# Nanobody variants against an N-acetyltransferase domain-containing protein

The starting design is a 126-residue nanobody that sits across helices, strands and loops of its target, an N-acetyltransferase domain-containing protein. The complexes are modelled and the binding outcomes are predicted from them, so neither is measured.

Target sequence: MNIRQVDEAIRLIPYYRNDAVSLAWYQDIEICRQVDNQEEPYDLDQLHRMYDYLCAHGQCYYIEYQGSLVGDVSLCEDGEVAIVIGKNYQNQGIGRRCIQAMIQLATEQALPAVKARIYRFNHRSRHLFESLGFIKIAEEWYQLDLPS

Starting design: EVQLVESGGGVVQPGGSLRLSCAASGFPFSNYAMHWVRQAPGKGPEWVSSIYAIGGYPLYADSVKGRFTISRDNSKNTLYLQMNSLRPEDTALYYCARTERRPWYFGPGGGNFDYSSQGTLVTVSS

Backbone model:
Amino acid sequence: MNIRQVDEAIRLIPYYRNDAVSLAWYQDIEICRQVDNQEEPYDLDQLHRMYDYLCAHGQCYYIEYQGSLVGDVSLCEDGEVAIVIGKNYQNQGIGRRCIQAMIQLATEQALPAVKARIYRFNHRSRHLFESLGFIKIAEEWYQLDLPS
Amino acid sequence: EVQLVESGGGVVQPGGSLRLSCAASGFPFSNYAMHWVRQAPGKGPEWVSSIYAIGGYPLYADSVKGRFTISRDNSKNTLYLQMNSLRPEDTALYYCARTERRPWYFGPGGGNFDYSSQGTLVTVSS
Repeated sequence: MNIRQVDEAIRLIPYYRNDAVSLAWYQDIEICRQVDNQEEPYDLDQLHRMYDYLCAHGQCYYIEYQGSLVGDVSLCEDGEVAIVIGKNYQNQGIGRRCIQAMIQLATEQALPAVKARIYRFNHRSRHLFESLGFIKIAEEWYQLDLPS
Repeated sequence: EVQLVESGGGVVQPGGSLRLSCAASGFPFSNYAMHWVRQAPGKGPEWVSSIYAIGGYPLYADSVKGRFTISRDNSKNTLYLQMNSLRPEDTALYYCARTERRPWYFGPGGGNFDYSSQGTLVTVSS
């Protein structure tokens, strides 16, 4: 598995088990609600099921920002992208740059499109993905078609 | 609006076969895992089978493994359940369902469903 250099500050590190760091992001109830429409934090079993799923069906990366792991981003084989950034690192442009890197990865894989599930109440993600050219194709679904 | 409409139920003898269909509309069917659930008279719902959106990976309850086959045709927005070697204990109302949750929210056999069909009765009796 290969590290992906996004820019001078951001690297994408292939997933490896690091529960002490990664579980903490999923203890934030607002993150869980925004990303998964889930009212409770993840326990360790759910965290492991998520990473097992994302690794089995695509690529899953930790986001390293200025040397610290600050979240994760994934691209599934069907073009679905998902991202979680820890509360203290939100609103710094990190999410945008990581999604752009996933769009590039999807292009390298010759995928026809990238898509994201964005719940109605997740206004921040909707604005981010729309700014990158994603278009709403259904309730809760946004898609960016890629050049063939 | 989201709609799930099932068909294919009926009366069959033990050892017989039936194929259930579930037509979906009003949502991007190919993006969702889909499920079959059954409810025997006087009992609660029992998960039967699921099929992932990605790769079409099937999952089955132990009680139906080797006898039932779940499949989907994304070009027709249709979910199927082929039921072979039917037994009297398979008698139930069968319905299809869509999950509101990510695949990893529940282990095998679990899930909250945000939409389900009304159901088709399957009766296995001599």

Numbering is sequential along each chain and follows no antibody scheme. In the binder's first complementarity-determining loop (CDR1), Pro28, Asn31 and Tyr32 gather around target Trp141. In CDR2, Tyr52 and Ile54 rest on target Tyr53. In CDR3, Arg102 forms salt bridges with target Asp36 and Glu80, while Trp104 lies against target Tyr42 and the helical residues Arg49, Met50, Tyr53 and Leu54.

Each trial changes the best binder so far, called the template, and is compared with it.

## Around target Tyr53, Asp36 and Trp141

In trial 1, the predicted grip of the Y52P/P103Q variant is about the same as the template's. Both new residues still rest on target Tyr53. Elsewhere, binder Tyr57 and Glu100 gain contacts while binder Ile54 and Trp104 lose some, and these shifts may cancel. The template stays as it is.

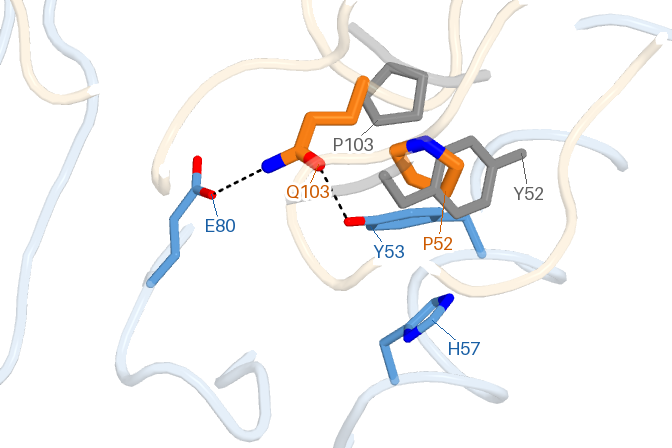
Y52P/P103Q near target Tyr53, His57 and Glu80, with old side chains in gray, new ones in orange and target residues in blue. Each close-up shows one of several predicted models, with close polar atoms joined by dashes; the text counts only contacts that most of the models share.

In trial 2, Y32D/R102Y is predicted to hurt binding severely. In the template, binder Tyr32 touches target Arg117 and hydrogen-bonds to target Trp141, and binder Arg102 adds a hydrogen bond with the target's Val35 backbone to its salt bridges. The variant cannot be placed reliably. Losing the aromatic ring at 32, the positive charge at 102, or both could be responsible.

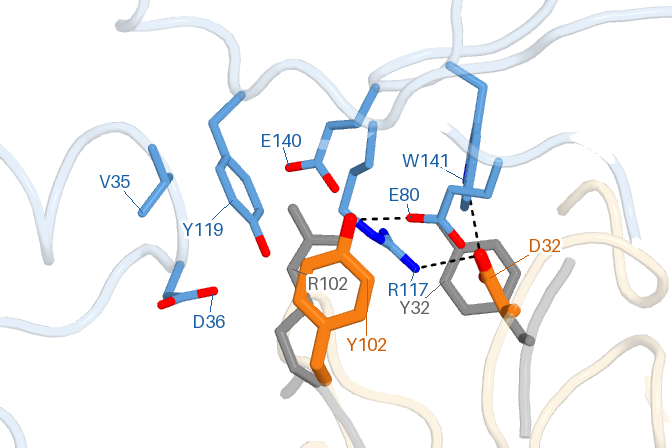
Y32D/R102Y with target Val35, Asp36, Glu80, Arg117 and Trp141.

Trial 3 tests Y32F/I54P, and predicted affinity falls far below the template's. Phenylalanine lacks the hydroxyl available for bonding to target Trp141. Proline restricts the CDR2 backbone and replaces an isoleucine that spans target Tyr53, His57 and Cys76 through Asp78. Either could matter, but the model gives no dependable arrangement to inspect.

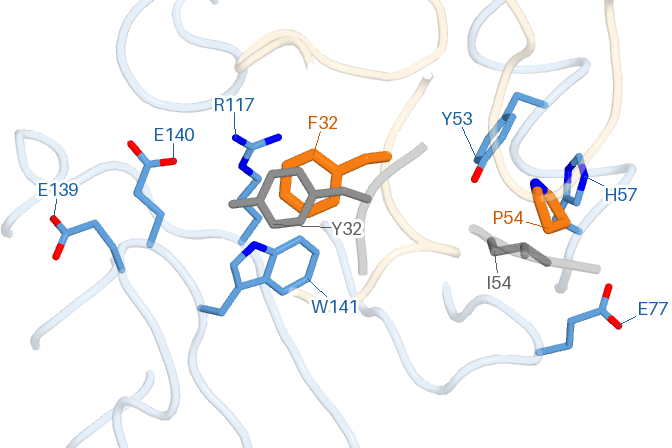
Y32F/I54P with target Tyr53, His57, Glu77, Arg117 and Trp141.

According to the model, Y52V/R102Y in trial 4 likely diminishes binding greatly. Valine offers target Tyr53 less surface than tyrosine does, and position 102 again loses the charge that pairs with target Asp36 and Glu80. The new contacts are uncertain. R102Y is shared with trial 2, which casts suspicion on it without isolating it.

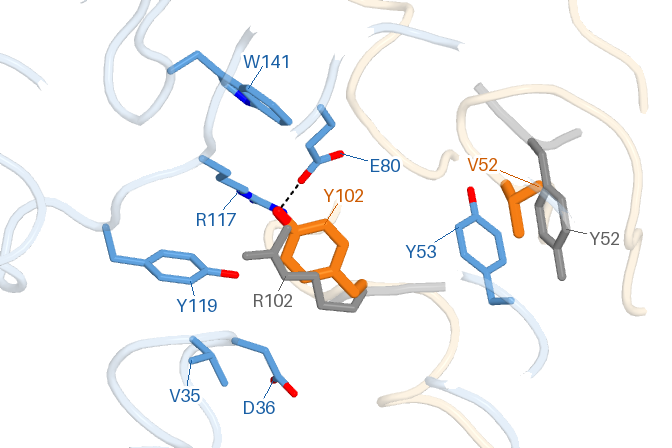
Y52V/R102Y with target Val35, Asp36, Tyr53 and Glu80.

Relative to the template, Y52H/E100W in trial 5 is expected to bind far worse. Binder His52 keeps the contact with target Tyr53. Binder Glu100 only grazes target Arg117 and Tyr119, whereas the tryptophan replacing it leans on target Gln38, and binder Trp104 loses its packing against target Tyr42. The added bulk may disturb CDR3, although these modest shifts do not fully explain so large a decline.

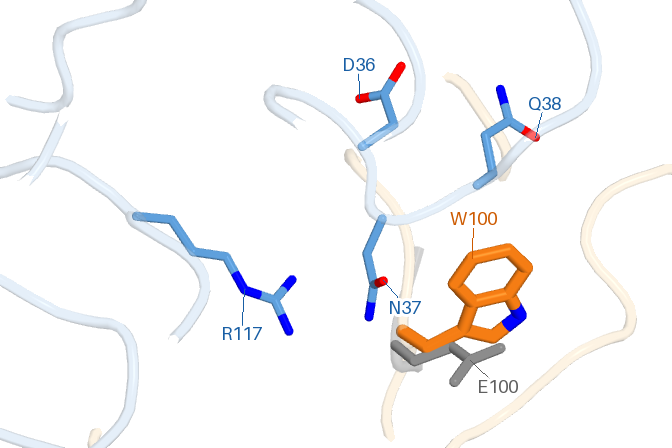
E100W with target Asp36, Asn37, Gln38 and Arg117.

## The Asp36 to Gln46 surface and the strands facing CDR1

In trial 6, the modelled grip of the P28L/Y105L variant tightens. Binder Leu28 keeps proline's contacts with target Ala138 and Trp141 and also reaches Ile137. Binder Tyr105 touches target Gln38 and hydrogen-bonds to Glu40; leucine gives up that bond but fits against target Asp36, Gln38, Tyr42 and Gln46. Broader packing at either site may explain the gain. Both changes enter the template.

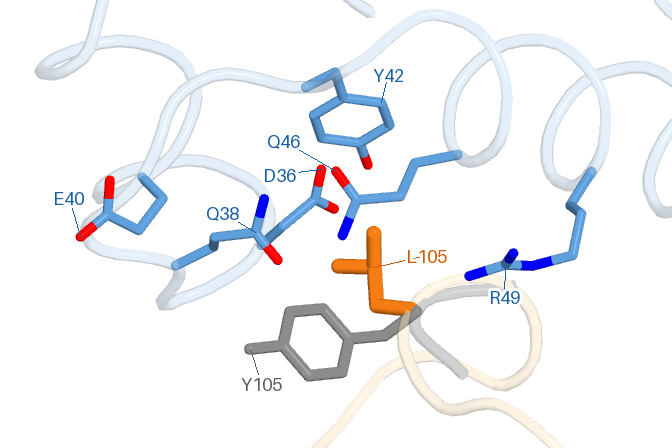
Y105L with target Asp36, Gln38, Glu40, Tyr42 and Gln46.

In trial 7, R102K/L105I sharply weakens computed binding. Binder Lys102 keeps a salt bridge to target Asp36 but loses arginine's links to target Glu80, Arg117 and the Val35 backbone. Binder Ile105 touches target Asp36 and gains a backbone hydrogen bond with Arg49, but leaves target Gln38, Tyr42 and Gln46. Charge alone may not replace arginine's broad guanidinium group, and isoleucine's branching near the backbone may also fit poorly.

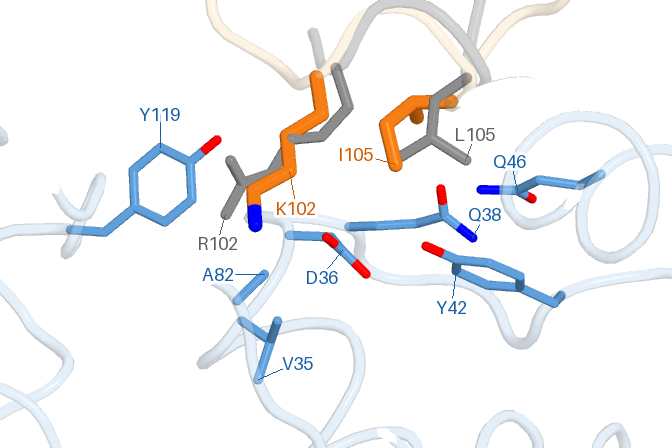
R102K/L105I with target Val35, Asp36, Gln38, Tyr42 and Gln46.

Trial 8 tests Y32F/L105Q, and predicted affinity declines from the template's. Binder Phe32 touches target Arg117, losing tyrosine's packing and hydrogen bond with target Trp141. Binder Gln105 hydrogen-bonds to target Gln38 and the Asp36 backbone but no longer reaches Tyr42 or Gln46. Binder Arg102 also stops packing against target Asp36. The new polar bonds apparently do not repay these losses.

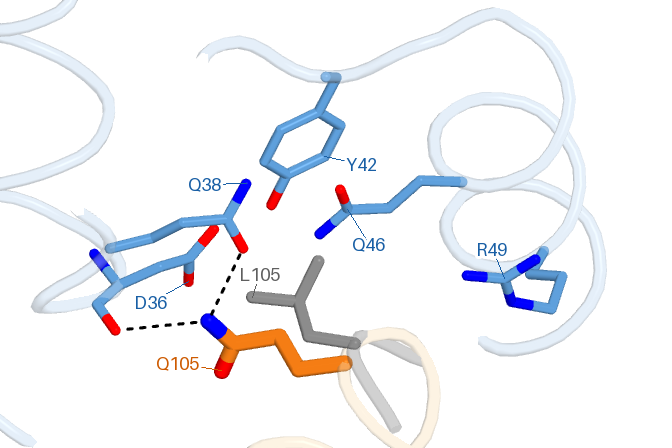
L105Q with target Asp36, Gln38, Tyr42 and Gln46.

The model indicates that N31S/G111I in trial 9 likely diminishes binding. Binder Ser31 retains asparagine's hydrogen bond to target Lys115 and its contact with Trp141, but the shorter side chain no longer lies against the lysine. Binder position 111 has no stable contact before or after, so any effect there is presumably indirect. Elsewhere, binder Leu28 leaves target Ala138, and binder Arg102 approaches the like-charged target Arg117. A new backbone hydrogen bond from binder Phe106 to target Arg49 seems not to compensate.

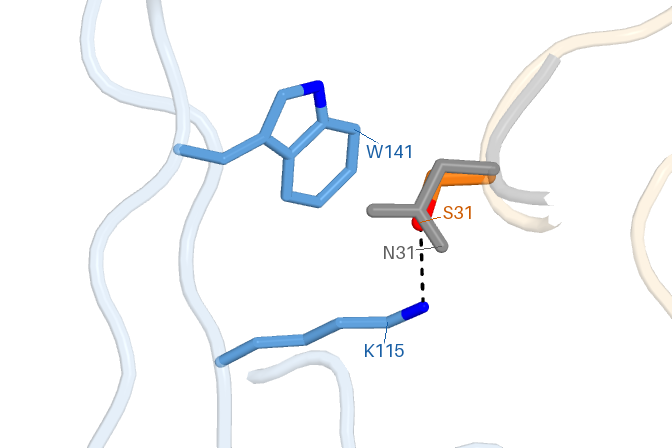
N31S with target Lys115 and Trp141.

Relative to the template, R101L/L105K in trial 10 is expected to bind better. Binder Leu101 loses arginine's hydrogen bond to target Gln38 and only brushes that residue. Binder Lys105 keeps leucine's packing with target Asp36 and Gln46, though not with Gln38 or Tyr42, and forms a salt bridge to Asp36 as binder Arg102 gives up its own and nears target Arg117. Binder Trp104 gains a backbone hydrogen bond with target Gln46 and loses contact with Leu54. Lysine plausibly suits this site because its carbon chain packs while its tip meets the acid, but its share of the gain is not isolated. Both changes enter the template.

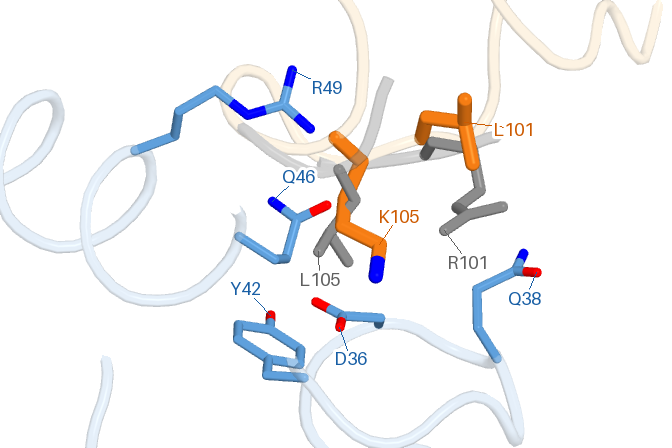
R101L/L105K with target Asp36, Gln38, Tyr42 and Gln46.

## The Tyr53 helix and the Glu77 loop

In trial 11, the predicted grip of the W104L/K105T variant loosens greatly. In the template, binder Trp104 hydrogen-bonds to target Tyr42 and lies against Tyr42, Arg49, Met50 and Tyr53. Leucine has neither the broad ring nor its hydrogen-bond donor, and threonine at 105 cannot form a salt bridge with target Asp36. Either loss could explain why the variant finds no well-defined position.

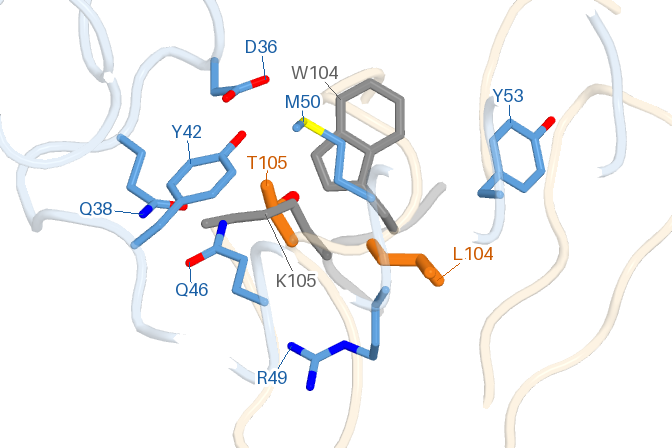
W104L/K105T with target Asp36, Tyr42, Gln46, Met50 and Tyr53.

In trial 12, I54T/W104I is predicted to hurt binding severely. Threonine reduces the nonpolar surface facing target Tyr53, His57, Glu77 and Asp78, while isoleucine at 104 removes the indole ring from the target helix. The modelled complex is too uncertain to show new contacts. Together with trial 11, this suggests that a smaller aliphatic residue is a poor substitute for the tryptophan.

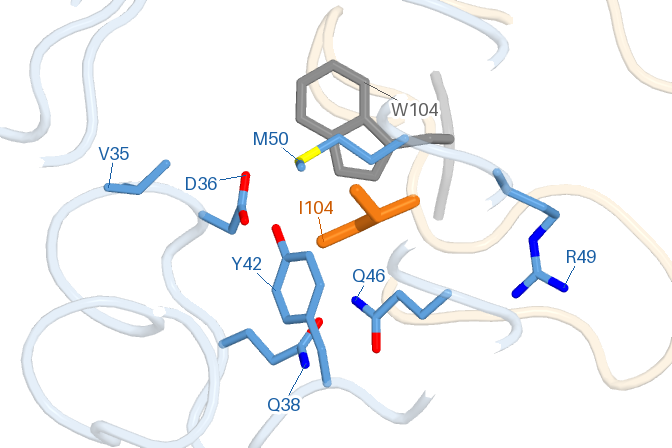
W104I with target Tyr42, Gln46, Arg49 and Met50.

Trial 13 tests I54T/G56R, and predicted affinity improves on the template's. Binder Thr54 loses isoleucine's contact with target Tyr53 but stays against His57, Glu77 and Asp78 and adds a hydrogen bond to His57. Binder Gly56 makes no lasting contact, whereas arginine forms a salt bridge with target Glu77. Binder Tyr52 and Tyr57 also gain contacts with target His57 and Ala56, respectively. Polar and positive groups appear to complement this acidic edge. Both changes enter the template, and the acceptance of Thr54 here points toward W104I as the main liability in trial 12.

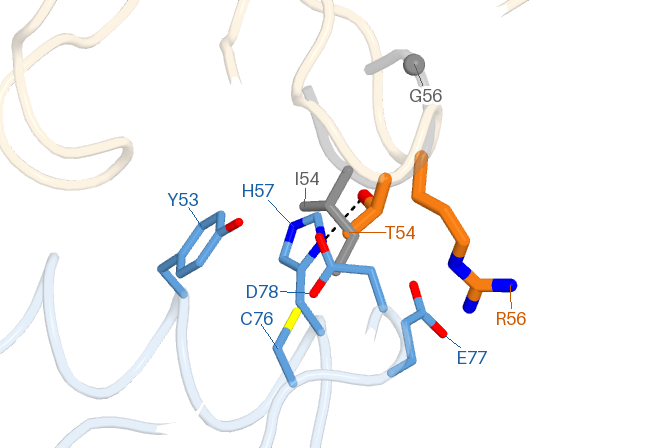
I54T/G56R with target Tyr53, His57, Glu77 and Asp78.

## Around target Glu80 and Ile137

According to the model, R56S/R102G in trial 14 likely diminishes binding greatly. The changes remove the side chains that form salt bridges with target Glu77 and Glu80, and glycine may also make CDR3 more flexible. No reliable placement emerges, and the two effects cannot be separated.

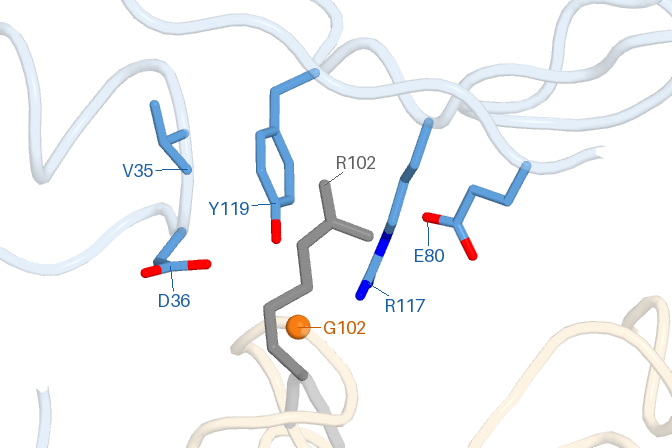
R102G with target Val35, Asp36, Glu80 and Arg117.

Relative to the template, L28R/R102Y in trial 15 is expected to bind far worse. A charge replaces the leucine resting on target Ile137, Ala138 and Trp141, while a neutral ring replaces the arginine paired with target Glu80. Both look chemically mismatched, although the variant's own contacts remain unresolved.

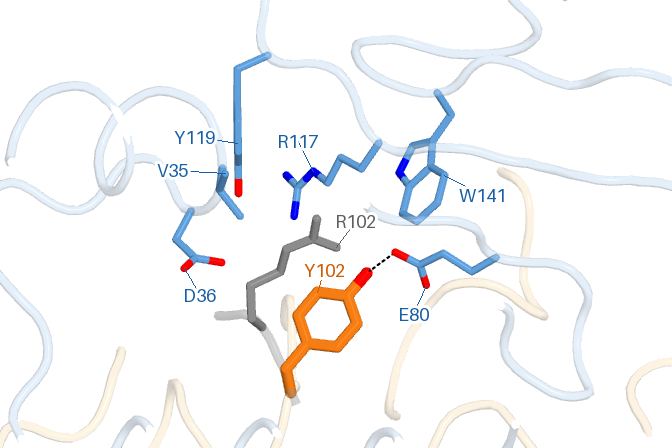
R102Y with target Val35, Asp36, Glu80 and Arg117.

In trial 16, the computed grip of the L28K/P103T variant loosens greatly. Lysine again brings a charge to the nonpolar patch at target Ile137, and threonine replaces a proline that touches target Tyr53 and may stiffen CDR3. The binder's position is uncertain. Since glutamine at 103 is tolerated in trial 1, the charge at 28 is the likelier cause, though threonine could behave differently.

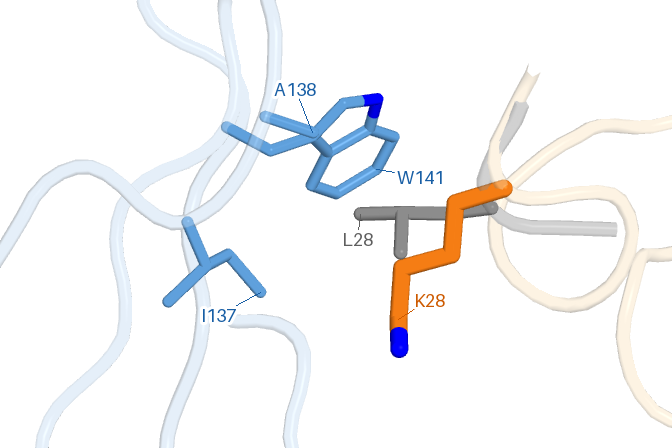
L28K with target Ile137, Ala138 and Trp141.

In trial 17, R102Y/W104V is predicted to weaken binding sharply. It removes both the arginine that links target Glu80 with the Val35 backbone and the ring that covers target Tyr42, Met50 and Tyr53. The model yields no trustworthy complex, as with the other variants that carry R102Y or replace binder Trp104.

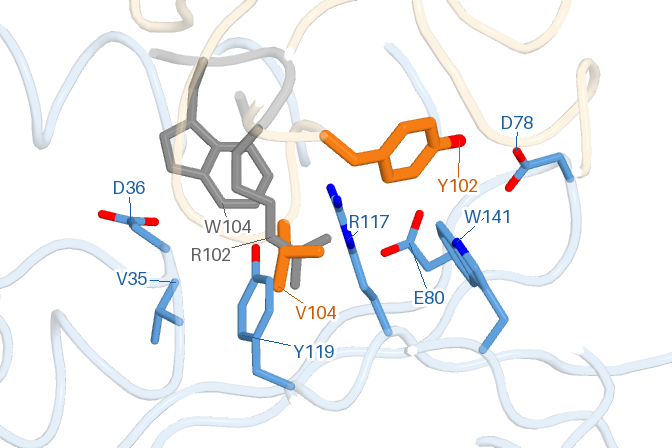
R102Y/W104V laid onto the template's pose, with target Val35, Asp36, Glu80 and Arg117.

## The whole interface

The best design is the trial 13 variant, which carries P28L/I54T/G56R/R101L/Y105K relative to the start. It is predicted to bind far better than the starting design, and its interface is modelled with confidence.

Final design: EVQLVESGGGVVQPGGSLRLSCAASGFLFSNYAMHWVRQAPGKGPEWVSSIYATGRYPLYADSVKGRFTISRDNSKNTLYLQMNSLRPEDTALYYCARTELRPWKFGPGGGNFDYSSQGTLVTVSS

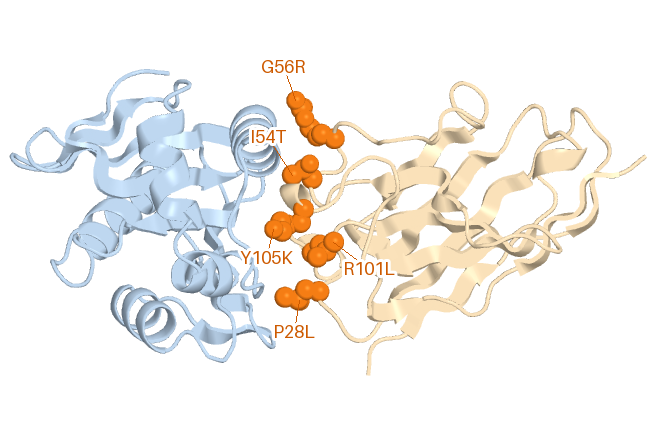
The final complex, with the target in pale blue, the binder in pale orange and the side chains that differ from the start as orange spheres.

Because every trial pairs two changes, preferences at single positions are inferences. In CDR3, the predictions favor arginine at 102 to reach target Glu80 and the Val35 backbone, and tryptophan at 104 to cover target Tyr42, Met50 and Tyr53. At binder position 105, they favor a side chain that packs against target Asp36 and Gln46, with lysine, paired with Leu101, faring best.

In CDR1, they favor nonpolar leucine at 28 against target Ile137, Ala138 and Trp141, with binder Asn31 and Tyr32 supplying both packing and hydrogen bonds at target Lys115 and Trp141. In CDR2, they favor threonine at 54 to bond with target His57, together with arginine at 56 to pair with target Glu77.

The predictions argue against replacing binder Arg102, even with lysine, shrinking Trp104 to an aliphatic residue, or placing a positive charge at 28. More tentatively, they disfavor replacing binder Tyr32, introducing proline at 54, or adding bulk at 100.